# Designing a helical minibinder against the NifU C-terminal domain: a stepwise mutation series

## Target, site and starting design

The target is the C-terminal domain-containing protein NifU of the NIF system, which takes part in iron-sulfur cluster assembly; the chain used here may be one domain of it. The binder is a minibinder of 74 residues. Structures and outcomes alike are computed here, and nothing has been measured, so whether any of these designs really binds is unknown.

Target sequence: MEEQVKEALELVRPSLQAHGGDVTVIEVAENEGEVYVELQGACQGCKGALMTLKMGIERILKEKVPGVQEVIAVNM

Starting design: QNEEEIERLLRIIEEIFDFVKKEKGLSMKVKKMIVRVRRTERRALKAPSKDSVRELRNALENLREVLMIIKASQ

Here is the predicted structure of the unmutated complex.
Amino acid sequence: MEEQVKEALELVRPSLQAHGGDVTVIEVAENEGEVYVELQGACQGCKGALMTLKMGIERILKEKVPGVQEVIAVNM
Amino acid sequence: QNEEEIERLLRIIEEIFDFVKKEKGLSMKVKKMIVRVRRTERRALKAPSKDSVRELRNALENLREVLMIIKASQ
Repeated sequence: MEEQVKEALELVRPSLQAHGGDVTVIEVAENEGEVYVELQGACQGCKGALMTLKMGIERILKEKVPGVQEVIAVNM
Repeated sequence: QNEEEIERLLRIIEEIFDFVKKEKGLSMKVKKMIVRVRRTERRALKAPSKDSVRELRNALENLREVLMIIKASQ
């Protein structure tokens, strides 16, 4: 699971970086389907923008990586 | 009771994570300790027990100890 998550995120990383954002995978809890990430970039100080970024990443991972249930941002 | 202890621990977690949100350059080791707190928190909320509460408390105390050292070095 972790490898698939990292691969899927690499496909979208250029788009994230173009908008001043980025994401780092910290840990994947495979049994729970939980992906723990850190969100980085110019979205700091805006809770709504961080939530939108997290929801977008969650949608992409759920679509592309079987077994992903939830993305948890540790810095939110 | 377990539920009361969980509520107490959640308030402490909230305070710590206000600091974590502002901190830049935390090591990957510290980030994994943060994940451990989050994972044990979620387990305790889903299935409150003496064991799940103890796991949460231990993870939290370990993180607090490291963050106190980092804060003191600033």

The site lies mostly on the target's strands, with one helix residue, Glu32, and a loop at the end of the chain. Its character is mixed. Glu27, Glu32, Glu34, Glu38 and Glu70 make it strongly acidic, while Ile26, Ala29, Tyr36, Ile72 and Val74 offer nonpolar or aromatic surface between the charges. Asn75 and Met76 form one edge.

The binder meets this surface mainly with its second helix. In the starting design, Val35 sits against the target's Ile26, Glu27 and Tyr36; Arg39 pairs with Glu27 and Glu32; Arg42 pairs with Glu34 and Glu70; and Lys31 pairs with Glu38. Lys21, on the first helix, rests on Met76. Each step below applies mutations to the current lead, which at first is the starting design.

## Step 1: Lysine 21 to tryptophan, lysine 32 to tyrosine

Lysine 21 to tryptophan alters the first-helix residue that lies on the target's Met76. Lysine 32 to tyrosine alters a second-helix residue with only slight contact to the target's Ile26 and Glu27. The variant scores level with the starting design, which remains the current lead. Trp21 now covers the target's Glu38, Val74 and Asn75 and hydrogen-bonds to the backbone of Val74, and Tyr32 lies against Ile26. Binder residues Met28, Lys31 and Arg42 each lose some packing, so gains and losses may simply offset.

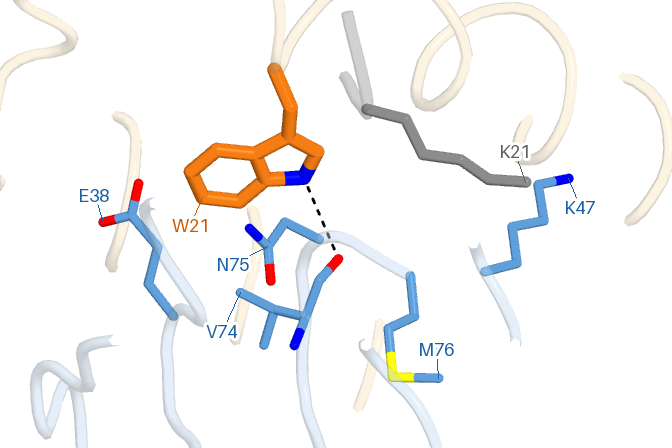
Lysine 21 to tryptophan near the target's Glu38, Lys47, Val74, Asn75 and Met76, with the old side chain in gray, the new one in orange and target residues in blue. Throughout, dashed lines are the polar contacts of just the one model drawn; the description keeps to bonds found in a majority of the models.

## Step 2: Aspartate 18 to glutamate, arginine 38 to leucine

Asp18, on the first helix, has no steady contact with the target. Arg38, on the second, lies against the target's Tyr36. With aspartate 18 to glutamate and arginine 38 to leucine together, predicted binding is much stronger, and this variant becomes the current lead. Leu38 keeps Tyr36 and adds Val74, while binder Lys46 gives up a salt bridge with Glu34. Glu18 still touches nothing. A nonpolar side chain probably suits the aromatic and aliphatic pair better than a charged one, although the two mutations are not separated.

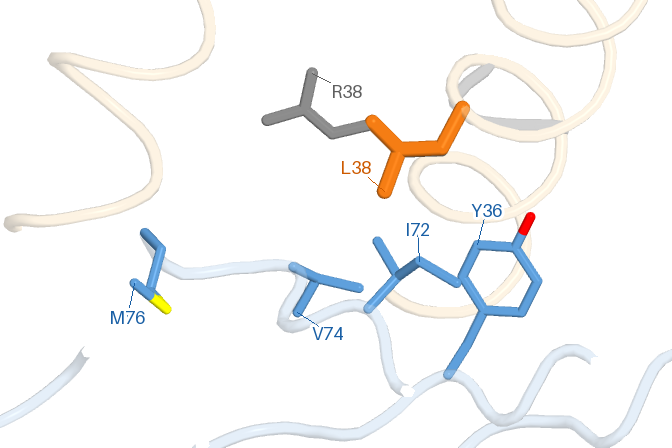
Arginine 38 to leucine beside the target's Tyr36, Ile72, Val74 and Met76.

## Step 3: Lysine 21 to methionine, valine 35 to leucine

Lysine 21 to methionine removes a positive charge that packs on the target's Met76 but sits close to its Lys47. Valine 35 to leucine enlarges a side chain held against the target's Ile26, Glu27 and Tyr36. The pair is computed to be strongly unfavorable, and the current lead stands. Met21 reaches the target's Gly45, Lys47 and Met76, and Leu35 keeps every contact valine had. Lys31 loses Ile26 and Leu38 loses Tyr36, even as Lys32 and Lys46 gain salt bridges with Glu27 and Glu34. Leucine's extra bulk may disturb its neighbors, but the contacts do not settle it.

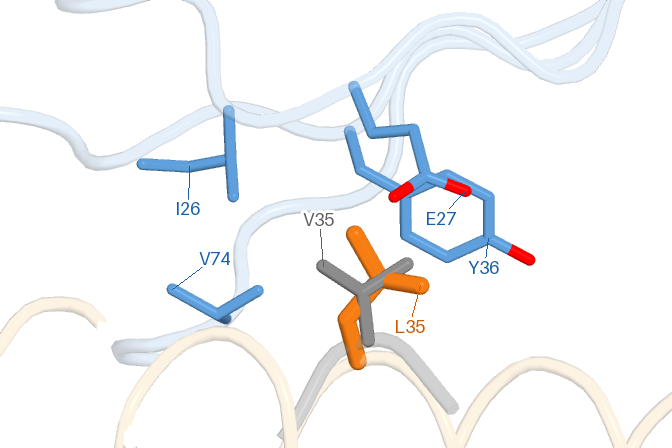
Valine 35 to leucine among the target's Ile26, Glu27, Tyr36 and Val74.

## Step 4: Isoleucine 34 to tryptophan, valine 35 to tyrosine

Two adjacent second-helix residues change to large aromatics. Ile34 packs on the target's Val74, and Val35 on Ile26, Glu27 and Tyr36. The variant scores far below the current lead, which is kept. The model gives no reliable placement for this complex, so there are no new contacts to compare. Two much larger side chains probably do not fit where the smaller ones sat, though which one matters more is unknown.

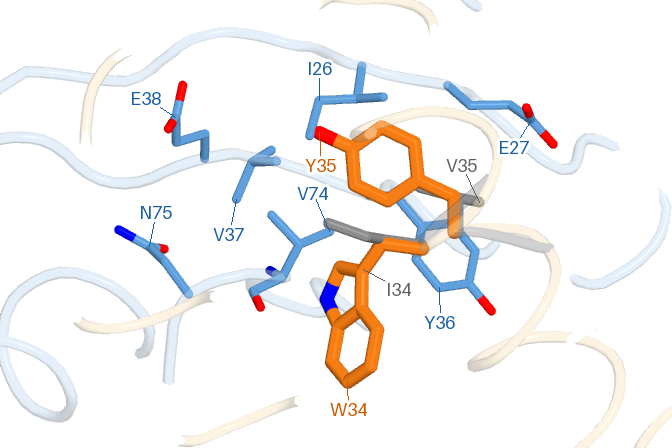
Isoleucine 34 to tryptophan and valine 35 to tyrosine, laid onto the earlier design's pose near the target's Ile26, Glu27, Tyr36, Val37, Glu38, Val74 and Asn75.

## Step 5: Valine 35 to alanine, methionine 68 to alanine

Valine 35 to alanine trims the side chain that touches the target's Ile26, Glu27 and Tyr36. Methionine 68 to alanine falls on the third helix, away from the target. Predicted binding is weaker, and the current lead does not change. Ala35 retains only Tyr36, and Lys21 lets go of Met76, while Lys46 gains a salt bridge with Glu34. Lost nonpolar contact at position 35 is a plausible cause, but an effect of Met68 within the binder cannot be excluded.

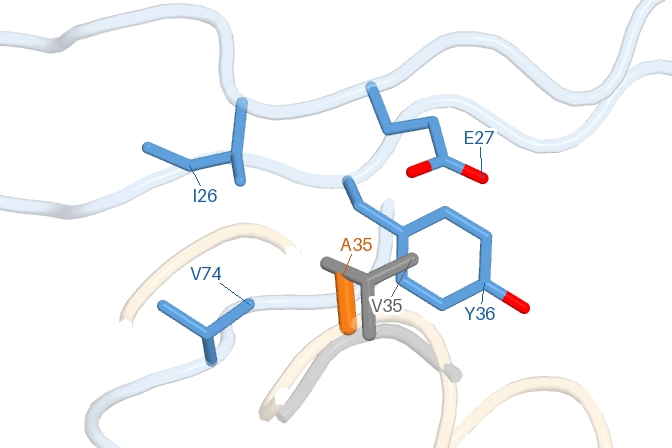
Valine 35 to alanine beside the target's Ile26, Glu27, Tyr36 and Val74.

## Step 6: Arginine 39 to isoleucine, arginine 43 to tyrosine

Arg39 forms salt bridges with the target's Glu27 and Glu32 and packs on Ala29 and Tyr36. Arg43, one turn further along the second helix, pairs with Glu32. Replacing them with isoleucine and tyrosine is computed to be highly unfavorable, so the lead carries on as before. Ile39 holds only Tyr36, and Tyr43 has no steady contact. Lys46 gains a salt bridge with Glu34, which does not make up the difference. Losing positive charge opposite acidic residues likely explains much of the drop.

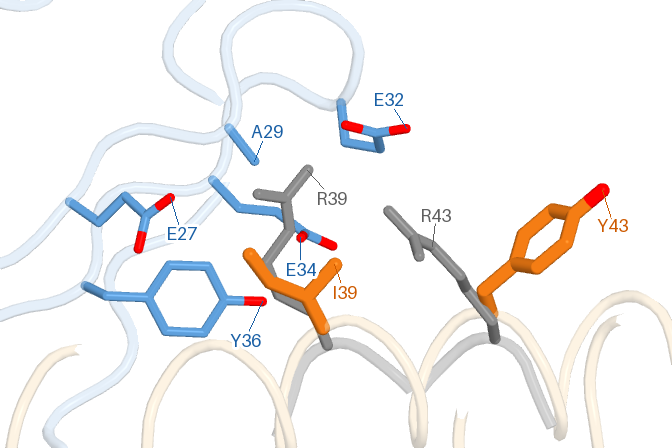
Arginine 39 to isoleucine and arginine 43 to tyrosine facing the target's Glu27, Ala29, Glu32, Glu34 and Tyr36.

## Step 7: Methionine 28 to threonine, lysine 31 to valine

Met28 packs on the target's Ile26. Lys31 packs on Ile26 and Glu38 and forms a salt bridge with Glu38. Methionine 28 to threonine and lysine 31 to valine together yield a variant that scores below the current lead, and it is set aside. Thr28 makes no steady contact, and Val31 keeps Ile26 but not Glu38. The loss of a charge pair and of nonpolar contact fits the result, without showing which weighs more.

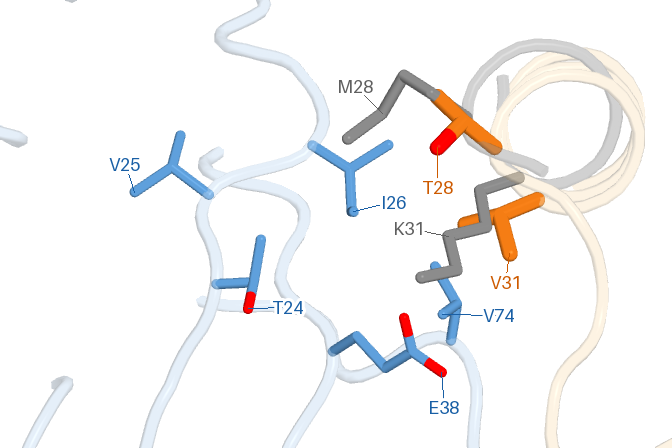
Methionine 28 to threonine and lysine 31 to valine near the target's Thr24, Val25, Ile26, Glu38 and Val74.

## Step 8: Arginine 42 to histidine, arginine 43 to isoleucine

Arg42 packs on the target's Glu34 and Ile72 and forms salt bridges with Glu34 and Glu70, while Arg43 pairs with Glu32. With histidine and isoleucine in their places, predicted binding is far weaker, and the current lead is retained. His42 only grazes Glu34, and Ile43 has no steady contact. The shorter histidine and uncharged isoleucine leave three target glutamates without these partners, a likely reason for the fall.

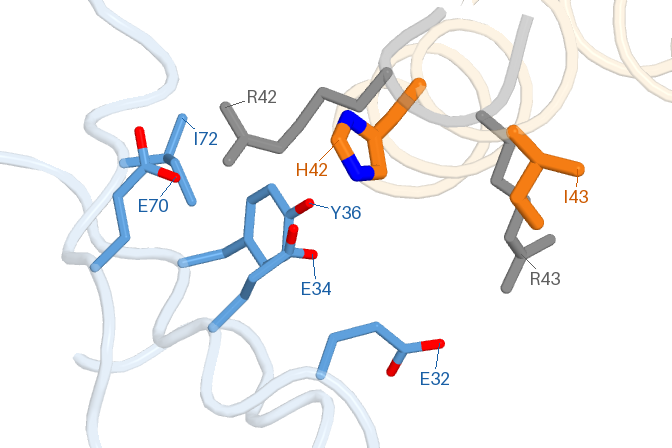
Arginine 42 to histidine and arginine 43 to isoleucine opposite the target's Glu32, Glu34, Tyr36, Glu70 and Ile72.

## Step 9: Lysine 21 to tyrosine, arginine 42 to glutamine

Lysine 21 to tyrosine replaces the residue on the target's Met76, and arginine 42 to glutamine removes the charge that pairs with Glu34 and Glu70. This variant, too, scores far below the current lead and is not carried forward. Tyr21 shifts to the target's Lys47, and Gln42 makes slight contact with Glu34 and Tyr36. Lys32 gains a salt bridge with Glu27 and a hydrogen bond to the backbone of Ile26, and Lys46 one salt bridge with Glu34. Glutamine is polar but uncharged, so it probably cannot replace arginine's ionic pairs.

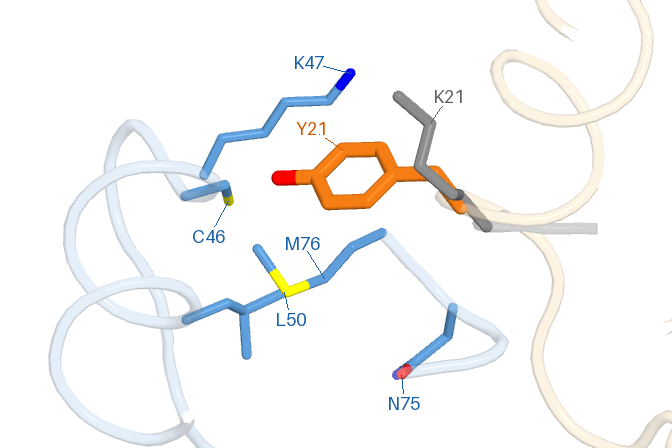
Lysine 21 to tyrosine near the target's Cys46, Lys47, Leu50, Asn75 and Met76.

## Step 10: Lysine 32 to methionine, arginine 42 to aspartate

Lys32 brushes the target's Ile26 and Glu27; Arg42 holds Glu34 and Glu70. Lysine 32 to methionine and arginine 42 to aspartate are computed to be very unfavorable together, leaving the lead in place. No dependable pose emerges, so contacts cannot be compared. A negative charge at position 42 would be expected to repel the target's acidic patch.

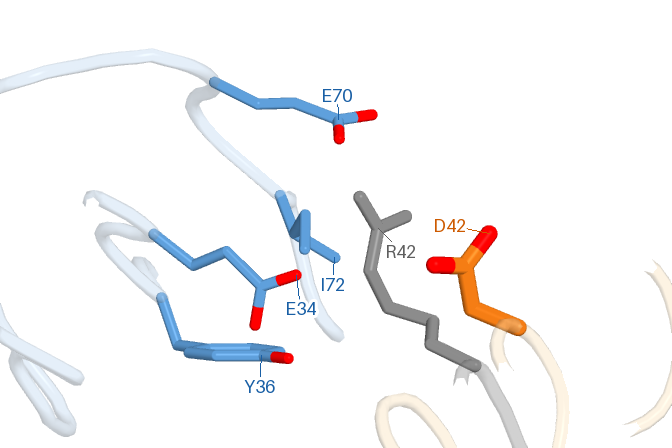
Arginine 42 to aspartate beside the target's Glu34, Tyr36, Glu70 and Ile72.

## Step 11: Lysine 32 to glutamate, arginine 39 to tyrosine

Lysine 32 to glutamate reverses the charge of a residue in light contact with the target's Ile26 and Glu27. Arginine 39 to tyrosine removes the salt bridges with Glu27 and Glu32. The score matches that of the current lead, which is kept. Glu32 of the binder still only brushes Ile26 and Glu27. Tyr39 packs on the target's Ala29, Glu32 and Tyr36 and hydrogen-bonds to Glu32, while binder residues Arg36 and Arg43 form salt bridges with Glu27 and Glu34. Tyrosine, both aromatic and polar, may preserve enough of arginine's role here.

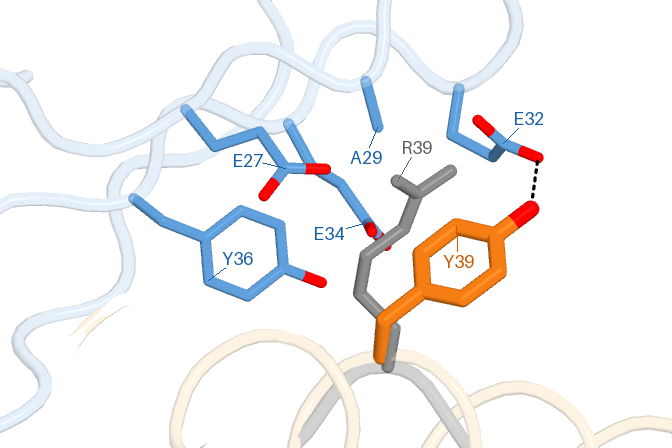
Arginine 39 to tyrosine among the target's Glu27, Ala29, Glu32, Glu34 and Tyr36.

## Step 12: Lysine 21 to glutamate, valine 35 to tyrosine

Lysine 21 to glutamate reverses the charge at the residue packed on the target's Met76, close to Lys47. Valine 35 to tyrosine again places an aromatic ring where valine meets Ile26, Glu27 and Tyr36. Predicted binding drops sharply, and the current lead stays. The complex has no trustworthy pose. Tyrosine's size at position 35 is a reasonable suspect, but Glu21 is not tested separately.

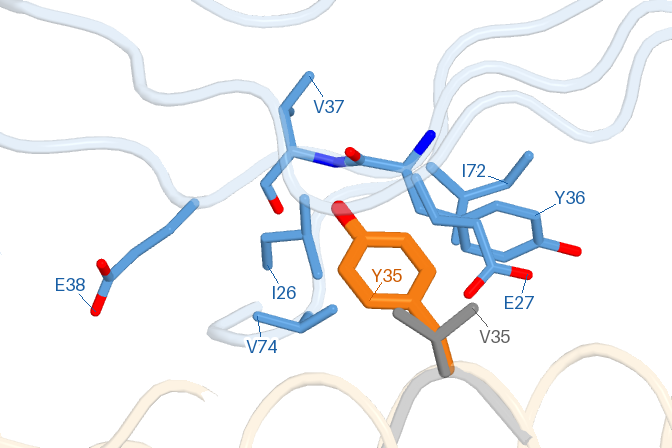
Valine 35 to tyrosine, laid onto the earlier design's pose near the target's Ile26, Glu27, Tyr36, Val37, Glu38, Ile72 and Val74.

## Step 13: Phenylalanine 17 to valine, arginine 42 to tryptophan

Phe17, on the first helix, makes slight contact with the target's Val74, and Arg42 makes its usual pairs with Glu34 and Glu70. Phenylalanine 17 to valine with arginine 42 to tryptophan scores far below the current lead, which persists. Val17 grazes Met76 instead, and Trp42 keeps a hydrogen bond to Glu34 but neither salt bridge. Bulk and one hydrogen bond seem a poor exchange for a positive charge.

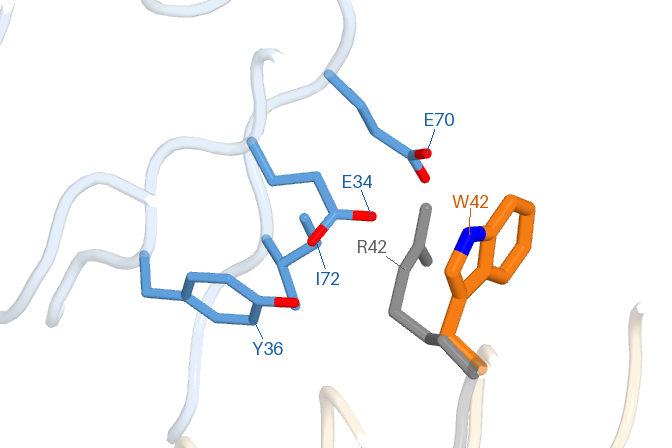
Arginine 42 to tryptophan beside the target's Glu34, Tyr36, Glu70 and Ile72.

## Step 14: Isoleucine 34 to alanine, glutamate 65 to lysine

Isoleucine 34 to alanine shortens a side chain that packs on the target's Val74. Glutamate 65 to lysine lies on the third helix, out of contact. The pair is computed to be favorable: it scores above the current lead and replaces it. Neither Ala34 nor Lys65 has a steady target contact, so the interface contacts do not explain the gain, and neither mutation can be credited alone.

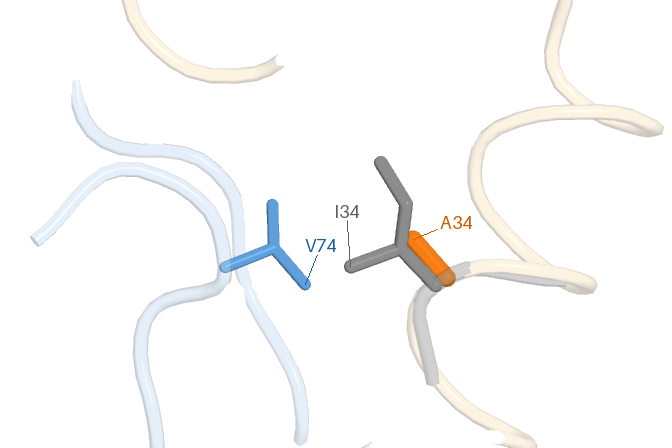
Isoleucine 34 to alanine beside the target's Val74.

## Step 15: Lysine 31 to tyrosine, arginine 39 to serine

Lys31 pairs with the target's Glu38 and packs on Ile26; Arg39 pairs with Glu27 and Glu32. Exchanging them for tyrosine and serine makes predicted binding much weaker, and the lead from step 14 holds. Tyr31 packs on Ile26, Glu38 and Val74 and hydrogen-bonds to Glu38, yet Ser39 merely grazes Tyr36. Leu38 also loses Tyr36, and Arg43 its salt bridge with Glu32. Serine is probably too small and uncharged to do arginine's work, though Tyr31 may contribute.

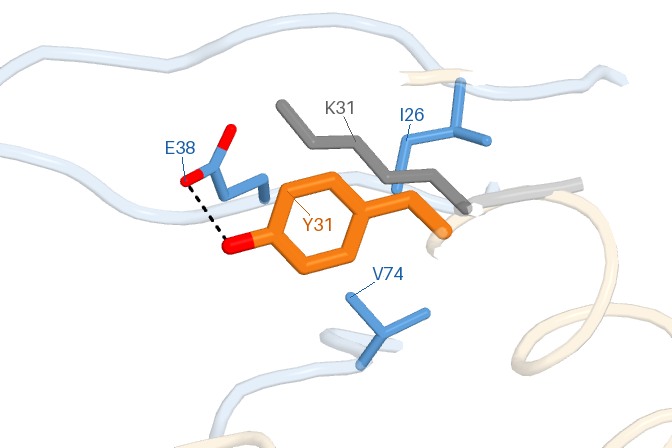
Lysine 31 to tyrosine near the target's Ile26, Glu38 and Val74.

## Step 16: Glutamine 1 to serine, asparagine 2 to tyrosine

Both residues sit at the binder's N-terminus and have no steady contact with the target. With glutamine 1 to serine and asparagine 2 to tyrosine, the score is essentially unchanged, and the current lead remains. Ser1 and Tyr2 do not reach the target either, which is consistent with the lack of effect.

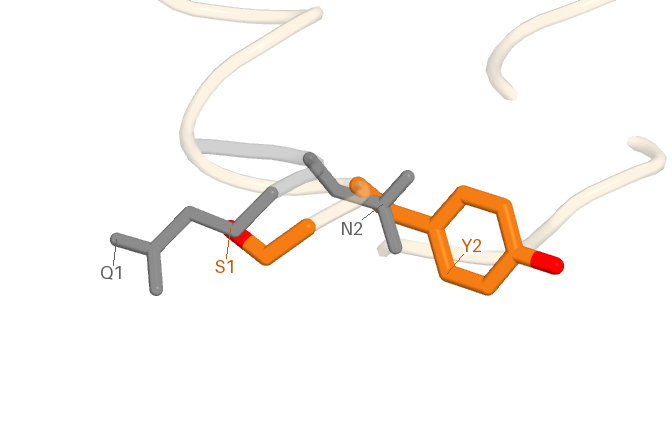
Glutamine 1 to serine and asparagine 2 to tyrosine, with no target residue close enough to be drawn.

## Step 17: Valine 20 to isoleucine, methionine 28 to leucine

Val20 brushes the target's Val74 from the first helix, and Met28 packs on Ile26 from the second. Valine 20 to isoleucine and methionine 28 to leucine give no clear change in score, and the lead is kept. Ile20 has the same slight contact, while Leu28 touches Ile26 more lightly. All four side chains are nonpolar, so the chemistry hardly changes.

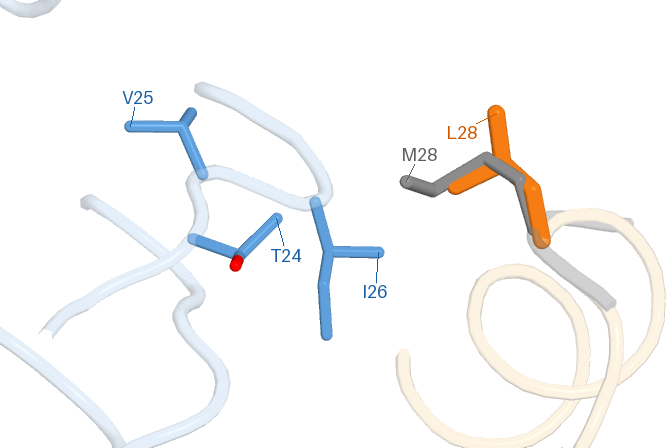
Methionine 28 to leucine beside the target's Thr24, Val25 and Ile26.

## Step 18: Lysine 21 to arginine, lysine 32 to tyrosine

Lys21 now packs on the target's Asn75 and Met76, and Lys32 still brushes Ile26 and Glu27. Lysine 21 to arginine with lysine 32 to tyrosine comes out on a par with the current lead, which is not replaced. Arg21 retains both of lysine's contacts, and Tyr32 packs on Ile26. The preserved positive charge at position 21 may account for the small effect there.

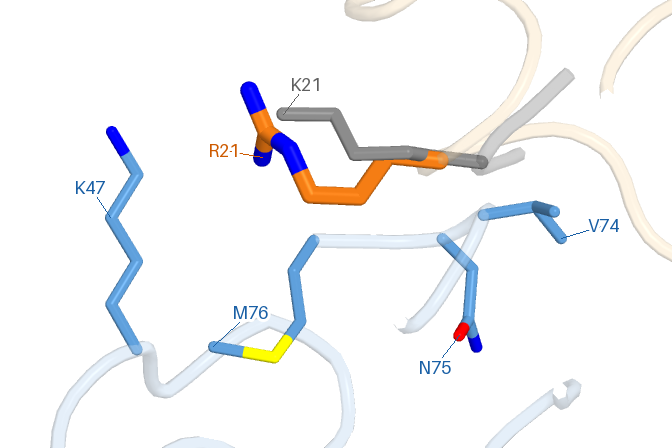
Lysine 21 to arginine near the target's Lys47, Val74, Asn75 and Met76.

## Step 19: Lysine 21 to isoleucine, arginine 42 to tyrosine

Lysine 21 to isoleucine changes the residue on the target's Asn75 and Met76, and arginine 42 to tyrosine the one paired with Glu34 and Glu70. The result is computed to be strongly unfavorable, and the current lead is unchanged. Ile21 keeps Asn75 alone, and Tyr42 only skims Glu34. The missing salt bridges at position 42 are the likelier cause, but the pair is not separated.

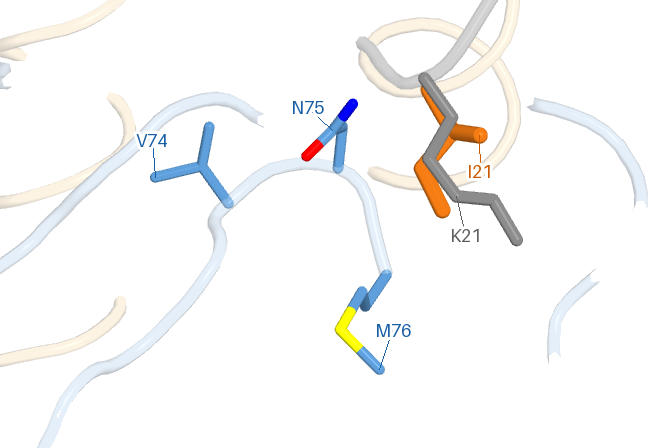
Lysine 21 to isoleucine beside the target's Val74, Asn75 and Met76.

## The overall best design

The best design is the lead from step 14. It combines aspartate 18 to glutamate, arginine 38 to leucine, isoleucine 34 to alanine and glutamate 65 to lysine, and it scores far above the starting design.

Final design: QNEEEIERLLRIIEEIFEFVKKEKGLSMKVKKMAVRVLRTERRALKAPSKDSVRELRNALENLRKVLMIIKASQ

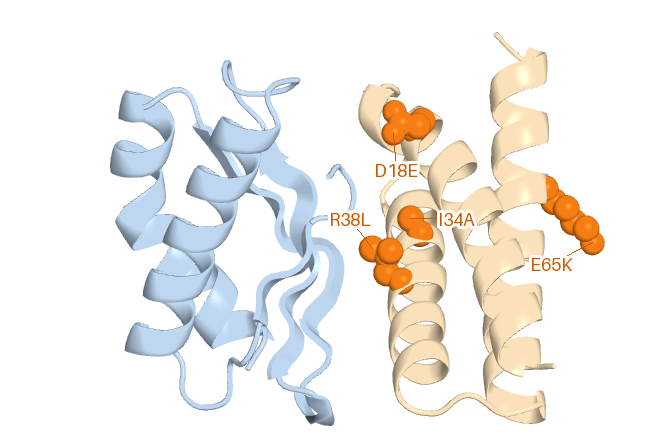
The whole final complex, with the target in pale blue, the binder in pale orange and the side chains that differ from the start as orange spheres.

## What this target wants from a binder

The predictions favor a second helix that sets positive charge against the target's glutamates and compact nonpolar side chains against the surface between them. Position 42 gives the most consistent signal. Arginine there serves Glu34 and Glu70, and histidine, glutamine, aspartate, tryptophan and tyrosine all accompany large losses, though each arrives with another mutation. Position 39 favors arginine. Tyrosine appears tolerable because it still engages Glu32, whereas isoleucine and serine occur only in much weaker predicted variants. Arginine 43 and lysine 31 also look worth keeping for Glu32 and Glu38, with less certainty.

Position 35 favors valine: alanine gives up contact, and leucine and tyrosine do worse still, even though leucine keeps the same contacts. Leucine at 38 suits Tyr36 and Val74, and a nonpolar residue at 28 suits Ile26. Position 34 seems to accept alanine, for reasons the contacts do not show. Lysine or arginine serves at 21; tryptophan is neutral in the starting design, and other choices there remain unresolved. Position 32 is permissive toward tyrosine.

What to avoid is the removal or reversal of positive charge opposite the acidic patch, and oversized side chains at the packed center. New contacts elsewhere are weak compensation: a salt bridge from binder Lys46 to the target's Glu34 appears in several variants that score below the lead.